The target was the putative exodeoxyribonuclease 8 PDDEXK-like domain-containing protein from Oceanospirillales.

Target sequence: MKSGIYDQLPEQEYHAGEGLSASTLVEMGRSPAHCKARLDGLREKRTRALEIGQALHCAVLEPERFETDYILAPNPMDEQYADVVPVADTHLKAHCKKLGISGYSKLKKDDLKAAILEADPQTRFWDQVAEKAVAGRTILSENDMDLCHGVMGSVSRHQKASSAFSSGVAERSIYWEDPDTGILCRGRMDYYREDLGIVFDLKSCVDARYHRFQSDIMKYHYHMKASWYLKGCRAVGLPANGFAWLAIEKEEPYAIGLYMASDDMLELGRVDMDCLLKEFAECQASGIWPAYPQEFSTIELPDWAKKDLHDSFA

Starting minibinder sequence: DDDDMTPEEFQKEFKKDAAKHLIKLMLRQFKKRNGLSDDDDDEEDLKDYKETVKSFIKNYFGI

Co-folded model of the target and the binder:
Amino acid sequence: MKSGIYDQLPEQEYHAGEGLSASTLVEMGRSPAHCKARLDGLREKRTRALEIGQALHCAVLEPERFETDYILAPNPMDEQYADVVPVADTHLKAHCKKLGISGYSKLKKDDLKAAILEADPQTRFWDQVAEKAVAGRTILSENDMDLCHGVMGSVSRHQKASSAFSSGVAERSIYWEDPDTGILCRGRMDYYREDLGIVFDLKSCVDARYHRFQSDIMKYHYHMKASWYLKGCRAVGLPANGFAWLAIEKEEPYAIGLYMASDDMLELGRVDMDCLLKEFAECQASGIWPAYPQEFSTIELPDWAKKDLHDSFA
Amino acid sequence: DDDDMTPEEFQKEFKKDAAKHLIKLMLRQFKKRNGLSDDDDDEEDLKDYKETVKSFIKNYFGI
């Protein structure tokens, strides 16, 4: 990929593509060996949980696309399907008997369906009805659809969050060459408001309270990702004035915390990522990707536990 | 007739048939989204996905 802005890059192609991502570079902070392992073939596991996360993301950031791409699982007990014929052989044969069709006991499934259609051309079979109703969309459970709608409702009722996603671009990919190292870098922004110069990142969570989310930022290095995206925006000529998280709880009342990254938070993220990128470039040039120190280290109590130990002797 | 299903037994069998076909549809969609061929039945993520969606669909239909 060349340096630039990509608005029509499919998510799967972005993740399979080249370029150094924030999540990969952050692994340098654990060790170069861990970063190298991620580069060499660690891919995100393709799970139902990931699929639900993508649905939630789409619902909040691109509600029109959500309505196009997702559907509640068809329920065969719904009254609209009351006359639909199940396609197990026993059900098809029972329907043949109901219609007065003879000679059906030895017929295979396709022949059973054909005989039924000859006698009653208006017959609807479940496999066809289900496929037509779904029409290539991603199937969601009732619980998952309720989650998506609950989160969408919470965002729409929130005075500030409701306007956050009204005039920007969802899922914008950017690629840039780092001027100091020549490394091709990439990022995919959840939402970008060019009019404000603000990148927005959606975080679904158990607990969106200020101090809990503050702890999560430090634990998961969200501030480093934030600084990486702003660096990328500047490199491709986009306004880079700030970074915001929309933290949303996944249970009723789907409470929202809106958090702007402070200047100090972005500066720490920038300093850390610049340091890691330099180390990455050195490892790439040398071909040497060390893990942890190869010497024994005496492992000590943390300071808070040392205090507890001293207090226990008092 | 002599082997007629009760209404409850008929509904249970219909739910099983319906679940089977929705699961097949979800697996086909997974393969398409992830560039897997129709012959990639042994792919590790697909196997895990299949068990997850079987559980979800059976629970949704109460079977």

All structures and binding effects described here were computed, and would need to be confirmed by experiment.

The first round tested A18Q in the binder's first helix, where Ala18 lay against target Pro76 and Trp126 and hydrogen-bonded to the latter through its backbone. Due to this change, the predicted interaction was undermined. Glutamine kept the same contacts, but binder Phe14 lost touch with target Pro76. A longer, polar side chain probably fitted poorly between these rings and disturbed its neighbour.

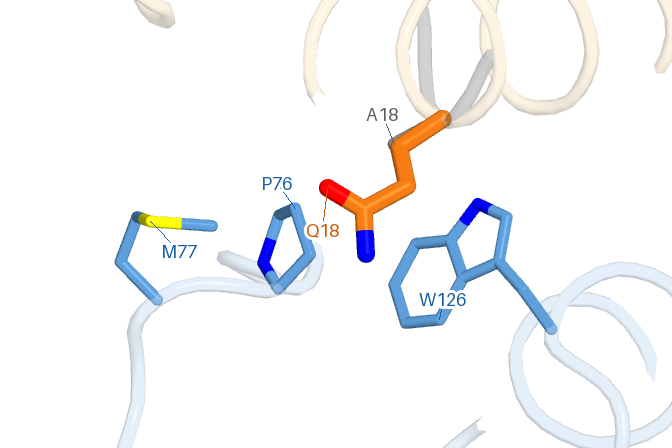
A18Q beside target Pro76, Met77 and Trp126, with the old side chain gray, the new one orange and target residues blue. Each close-up shows one of several predicted models, with close polar atoms joined by dashes; the text follows the consensus of the predictions, so the two can differ.

Round 2 combined L22G/F30W/Y60T/F61L. Binder Leu22 had rested on target Pro74 and Trp126, Phe30 on Arg46 and Phe61 on Pro76, while Tyr60 touched Ala73 and hydrogen-bonded to its backbone. In summary, the prediction was a major setback. No reliable bound arrangement emerged. Stripping away nonpolar surface and placing glycine in a helix were plausible causes, though neither was tested alone.

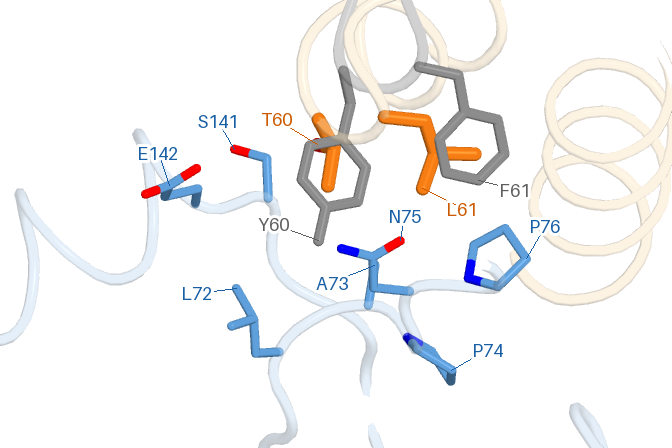
Y60T and F61L near target Ala73, Pro74, Pro76 and Glu142.

E13H/N34Q/F61V followed in round 3. Binder Glu13 had only grazed target His91, whereas Asn34 lay against Arg46 and Phe61 against Pro76. Our calculations indicated that the set disfavored complex formation. His13 gained a hydrogen bond to target His91 and Gln34 stayed on Arg46, but Val61 made no lasting contact. Binder Glu43 and Asp45 also lost salt bridges. New hydrogen bonds, here and elsewhere, apparently did not offset these losses.

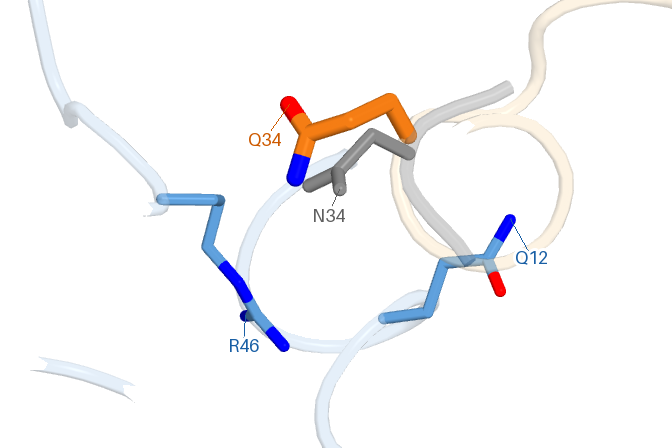
N34Q with target Gln12 and Arg46.

Round 4 introduced F30Q/N34L/D45N, all at binder residues touching target Arg46. Asp45, in the second helix, formed salt bridges with target Arg43 and Arg46 and a hydrogen bond to the Arg46 backbone. The variant was expected to bind more weakly than the parent. Gln30 hydrogen-bonded to that backbone, but Leu34 and Asn45 hardly reached the target, and binder Glu43 and Asp48 lost their salt bridges. Removing a negative charge may have loosened the hold on this basic target loop.

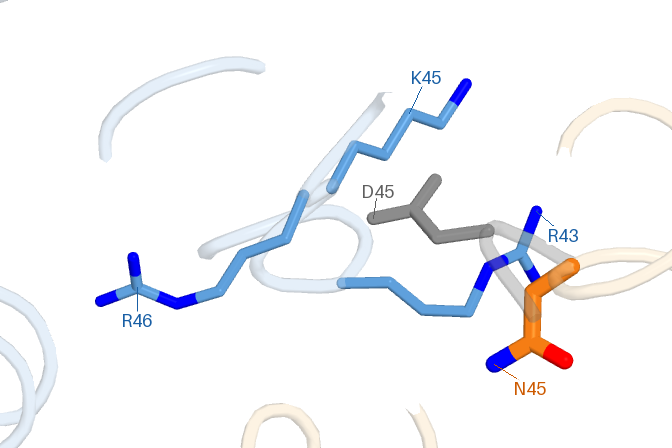
D45N beside target Arg43, Lys45 and Arg46.

In round 5 the changes were D1H/R28H/D45Y. Binder Asp1 had no steady partner, Arg28 paired with target Glu131, and Asp45 engaged target Arg43 and Arg46. The predicted consequence was greatly weakened binding. Neither histidine held on to the target, Tyr45 merely brushed the loop, and the salt bridges of binder Glu43 and Asp48 again disappeared. Losing charge pairing at separate sites probably accounted for the drop.

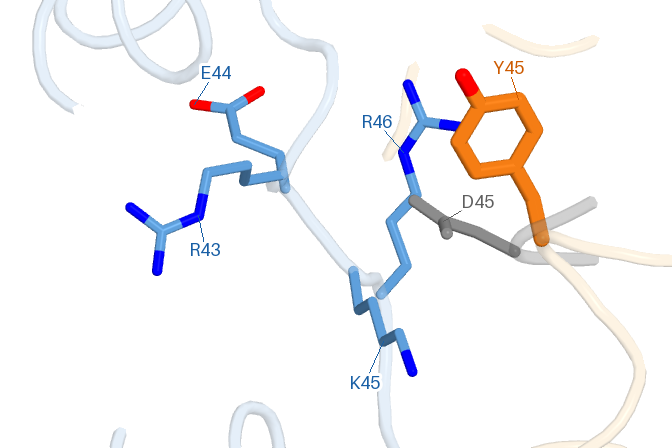
D45Y against the target loop from Arg43 to Arg46.

Round 6 tested E43L alone, replacing a binder loop residue that formed salt bridges with target Arg43 and Arg46. Despite the change, the modelled interaction was essentially undisturbed. Leucine barely reached Arg46, and binder Asp45 lost its link to Arg43 while keeping Arg46. The bridges from position 43 thus seemed dispensable, perhaps because exposed ion pairs gain little over contact with water. The parent was retained.

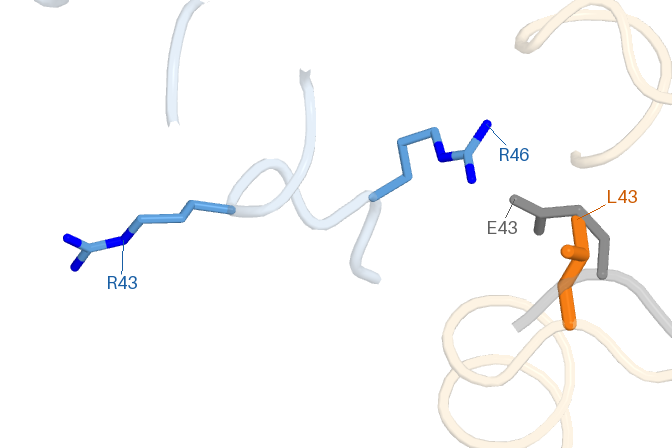
E43L near target Arg43 and Arg46.

D17E/L36P/D45E made up round 7. Binder Asp17 lay along target Pro86, Val87 and Ala88, hydrogen-bonding to the backbone of the latter two, Leu36 skimmed Arg46, and Asp45 paired with Arg43 and Arg46. The computed result amounted to a neutral change. Glu17 kept its contacts and added a hydrogen bond to target His91, Glu45 still bridged to Arg43, and Pro36 made no steady contact. Binder Ala18 and His21 lost their links to target Trp126. Conserving the charges probably allowed gains and losses to balance, and the parent stayed.

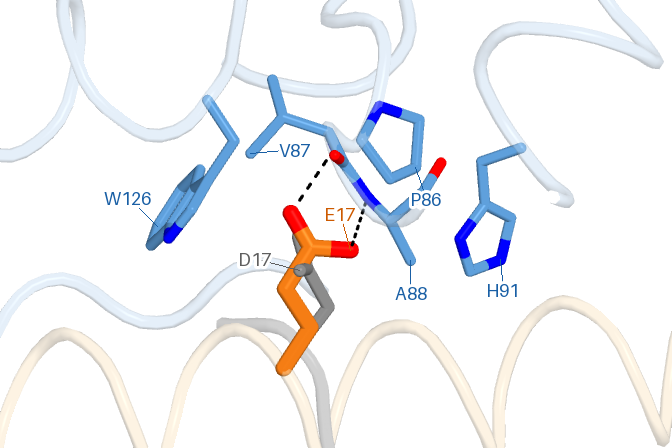
D17E alongside target Pro86, Val87, Ala88 and His91.

Round 8 brought A18M/L22S/R28K/E43R. Binder Ala18 and Leu22 had both touched target Trp126, while Arg28 paired with Glu131 and Glu43 with Arg43 and Arg46. Our calculations indicated that the combination strongly disfavored complex formation. The binder could not be placed with confidence. Crowding at position 18, lost nonpolar contact at 22 and charge repulsion at 43 could each have contributed.

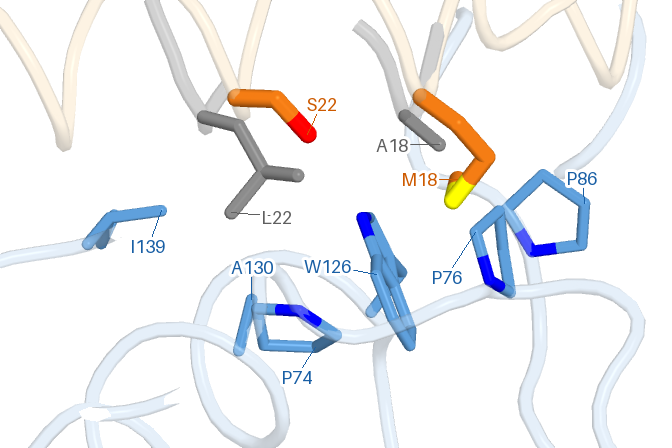
A18M and L22S near target Pro74, Pro76 and Trp126.

Round 9 examined Y49W. In the binder's second helix, Tyr49 lay against target Thr47, Arg48 and Glu51, and hydrogen-bonded to Glu51. This variant was predicted to bind far more weakly than the parent. With no dependable model of the complex, the reason remained an inference: tryptophan lacks the hydroxyl and has a broader ring, so the site probably needed tyrosine's particular shape and hydrogen-bonding geometry.

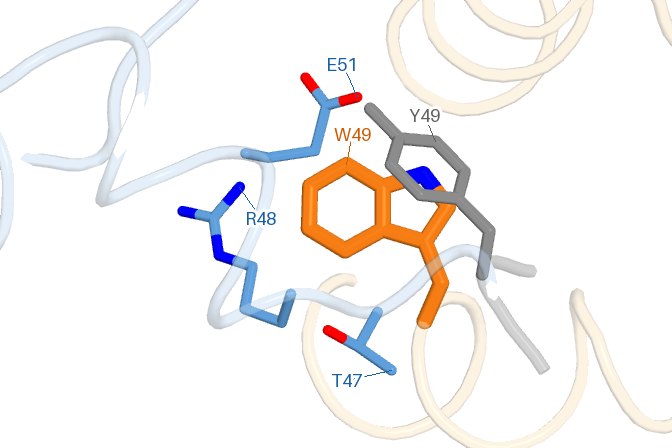
Y49W with target Thr47, Arg48 and Glu51.

Round 10 turned to L25I, at a first-helix binder residue resting on target Glu131 and Val134. The consequence, as modelled, was strengthened binding. Isoleucine kept Glu131 and exchanged Val134 for Ala130. Since the two side chains are isomers, the gain probably came from shape, with the branch nearer the backbone fitting the target helix more closely. This design became the parent.

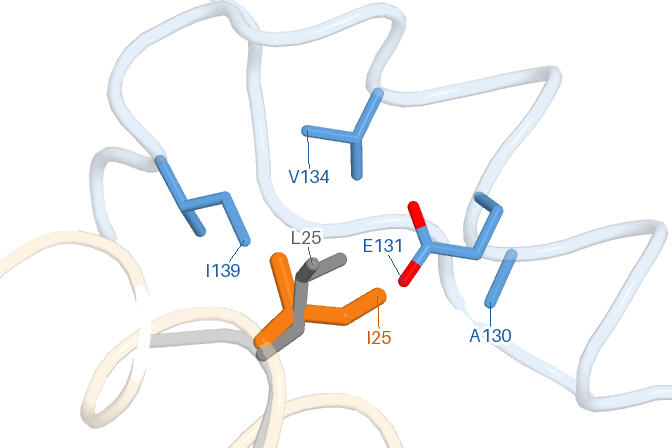
L25I against target Ala130, Glu131 and Val134.

K15V/I25V/R33L/D45M was tried in round 11. Binder Lys15 had touched target Met77 and Ile25 had touched Ala130 and Glu131, while Arg33 paired with Glu51 and Asp45 with Arg43 and Arg46. Due to these changes, the predicted interaction was severely undermined. No convincing complex formed. Nonpolar side chains could not have maintained the salt bridges, a likely but unisolated cause.

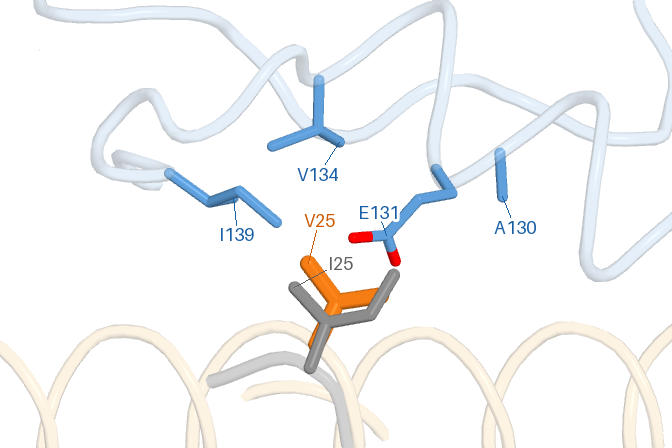
I25V near target Ala130, Glu131, Val134 and Ile139.

Round 12 combined R33V/L36F/Y49N/F61Y. Binder Arg33 and Tyr49 had both engaged target Glu51, Leu36 lightly touched Arg46, and Phe61 rested on Pro76. The summary for this set was a large predicted setback. The binding position was left uncertain. Replacing both partners of Glu51 may have been responsible, in keeping with the earlier sensitivity of position 49.

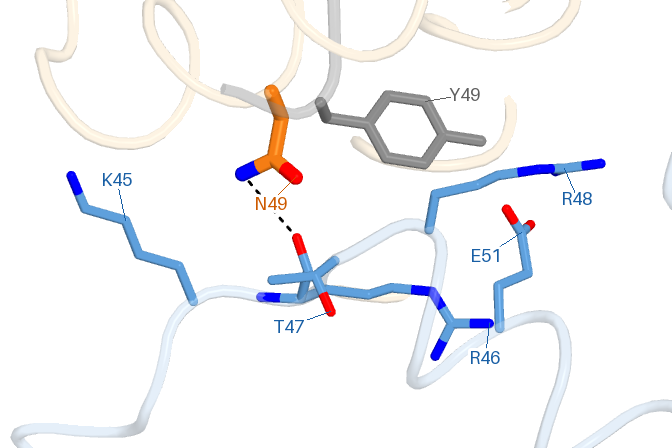
Y49N beside target Thr47, Arg48 and Glu51.

In round 13 the changes were F14W/H21V/F56M. In the parent, Phe14 sat among target Pro76, Val84, Pro86 and Trp126, His21 touched Val87, Trp126 and Asp127, and Phe56 touched Leu140 and Ser141. Our calculations indicated that the set favored complex formation. Trp14 spanned target Pro76, Met77, Val84 and Pro86, Val21 kept Trp126 and Asp127, and Met56 lay against Arg48 and Ser141. The larger ring may have filled the nonpolar patch better, although the credit could not be divided. All three changes were carried forward.

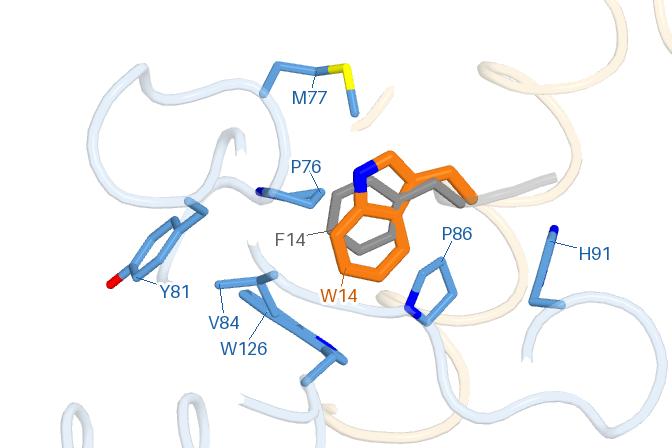
F14W among target Pro76, Met77, Val84, Pro86 and Trp126.

Round 14 tested D2R/I25V/F61I. Binder Asp2 had scarcely touched target Thr90, Ile25 lay on Ala130 and Glu131, and Phe61 on Pro76. Weaker binding than the parent's was expected of this variant. Arg2 found no stable partner, Val25 touched target Val134 instead, and Ile61 remained on Pro76. The smaller side chains at 25 and 61 presumably covered their sites less fully.

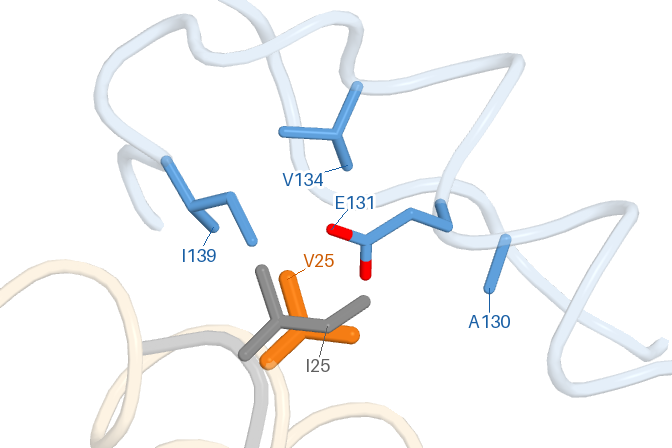
I25V with target Ala130, Glu131 and Val134.

D2L/I57F/Y60Q/F61W followed in round 15. Binder Asp2 and Ile57 had only skimmed target Thr90 and Ala73, respectively. Tyr60 touched target Ala73 and Glu142 and hydrogen-bonded to the Ala73 backbone, and Phe61 covered Pro76. The predicted consequence was tighter binding. Leu2 settled against target His91 and Ala94, Phe57 against Ala73, and Trp61 on Pro76. Gln60 lay along target Ser141 and Glu142, hydrogen-bonding to the Glu142 backbone. Turning marginal contacts into nonpolar packing probably helped, though no change was isolated. The set entered the parent.

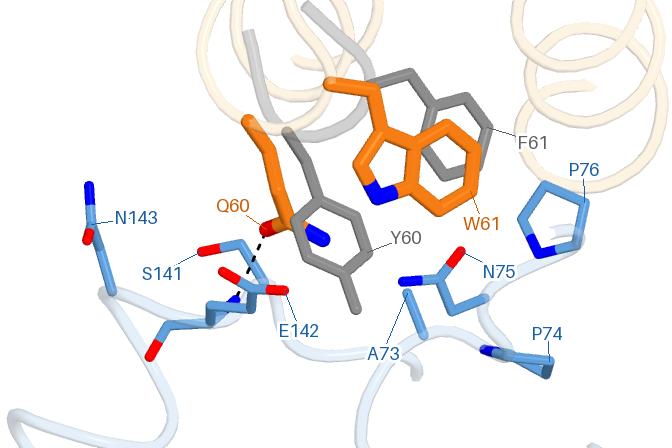
Y60Q and F61W near target Ala73, Pro76, Ser141 and Glu142.

Round 16 introduced L22M/I25A/R28W along the binder's first helix. Leu22 had touched target Pro74 and Trp126, Ile25 had touched Ala130 and Glu131, and Arg28 paired with Glu131. Owing to these changes, the computed interaction was undermined. Met22 kept Pro74 but traded Trp126 for Ile139, Ala25 hardly touched the target, and Trp28 had no lasting contact. Binder Trp14 also lost target Val84. The loss of both packing and charge pairing on the target helix was the likely explanation.

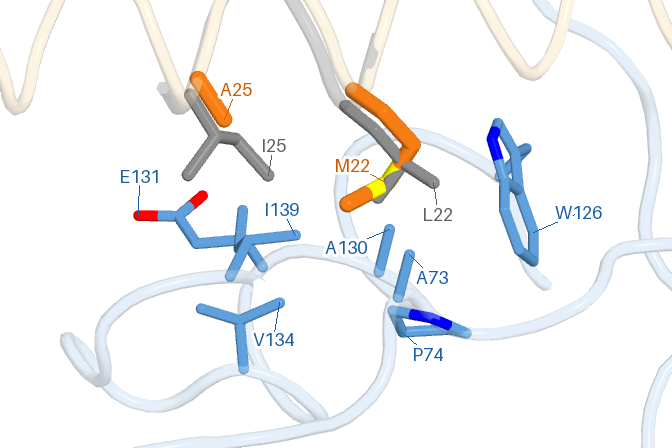
L22M and I25A near target Pro74, Trp126, Glu131 and Ile139.

Round 17 examined A18I/L22V/E43K. Binder Ala18 and Leu22 shared target Trp126 and touched Pro76 and Pro74, respectively, while Glu43 paired with Arg43 and Arg46. Overall, the prediction was a setback. Ile18 kept its contacts, Val22 touched target Ile139 instead, and Lys43 made none that lasted, although binder Asp42 picked up target Arg43. Binder Trp14 lost target Val84 and Trp126, and Lys15 lost Met77. As with glutamine, extra bulk at position 18 may have displaced neighbouring side chains.

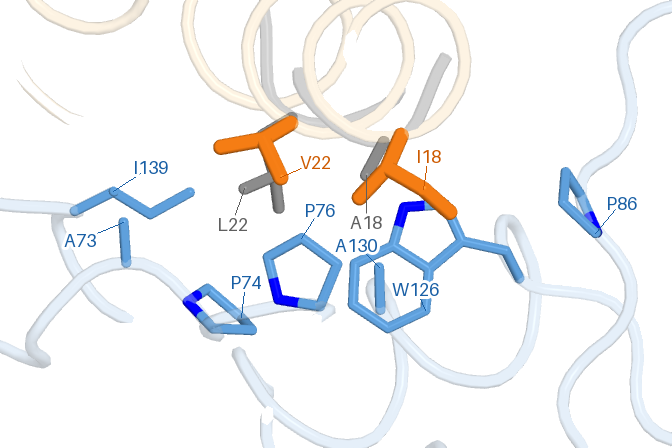
L22V and A18I beside target Pro74, Pro76, Trp126 and Ile139.

The best design was that of round 15, carrying D2L/F14W/H21V/L25I/F56M/I57F/Y60Q/F61W. It was predicted to bind far better than the starting design, with a confidently modelled interface.

Final sequence: DLDDMTPEEFQKEWKKDAAKVLIKIMLRQFKKRNGLSDDDDDEEDLKDYKETVKSMFKNQWGI

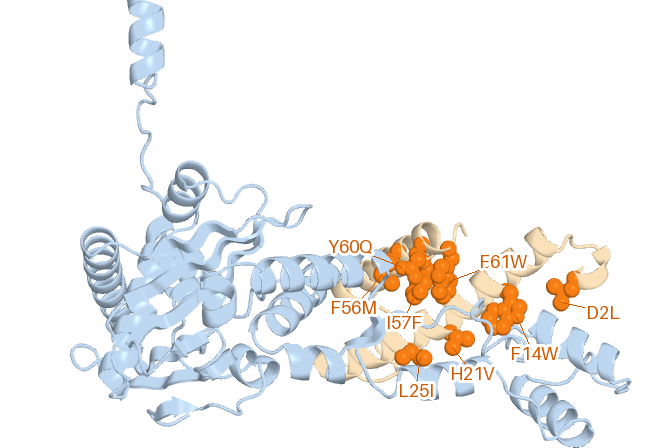
The final complex, with the target pale blue, the binder pale orange and side chains that differ from the start as orange spheres.

The predictions favored close nonpolar packing around target Pro74, Pro76, Met77, Pro86 and Trp126, supplied by a large aromatic at binder position 14, a small alanine at 18, valine at 21 and leucine at 22. Isoleucine at 25, against target Ala130 and Glu131, was the only gain shown by a single change. Binder Leu2 near target His91, aromatics at 57 and 61 over Ala73 and Pro76, and Gln60 on the Glu142 backbone were favored as a group.

Among polar contacts, the models favored keeping binder Tyr49 and Arg33 on target Glu51, Arg28 on Glu131, and an acidic residue at 45 facing the loop from Arg43 to Arg46, while position 43 tolerated leucine. They argued against enlarging position 18 or replacing Tyr49. With less certainty, because such changes came only in combination, they also argued against shrinking positions 22, 25 or 61 and removing the charges at 28, 33 or 45.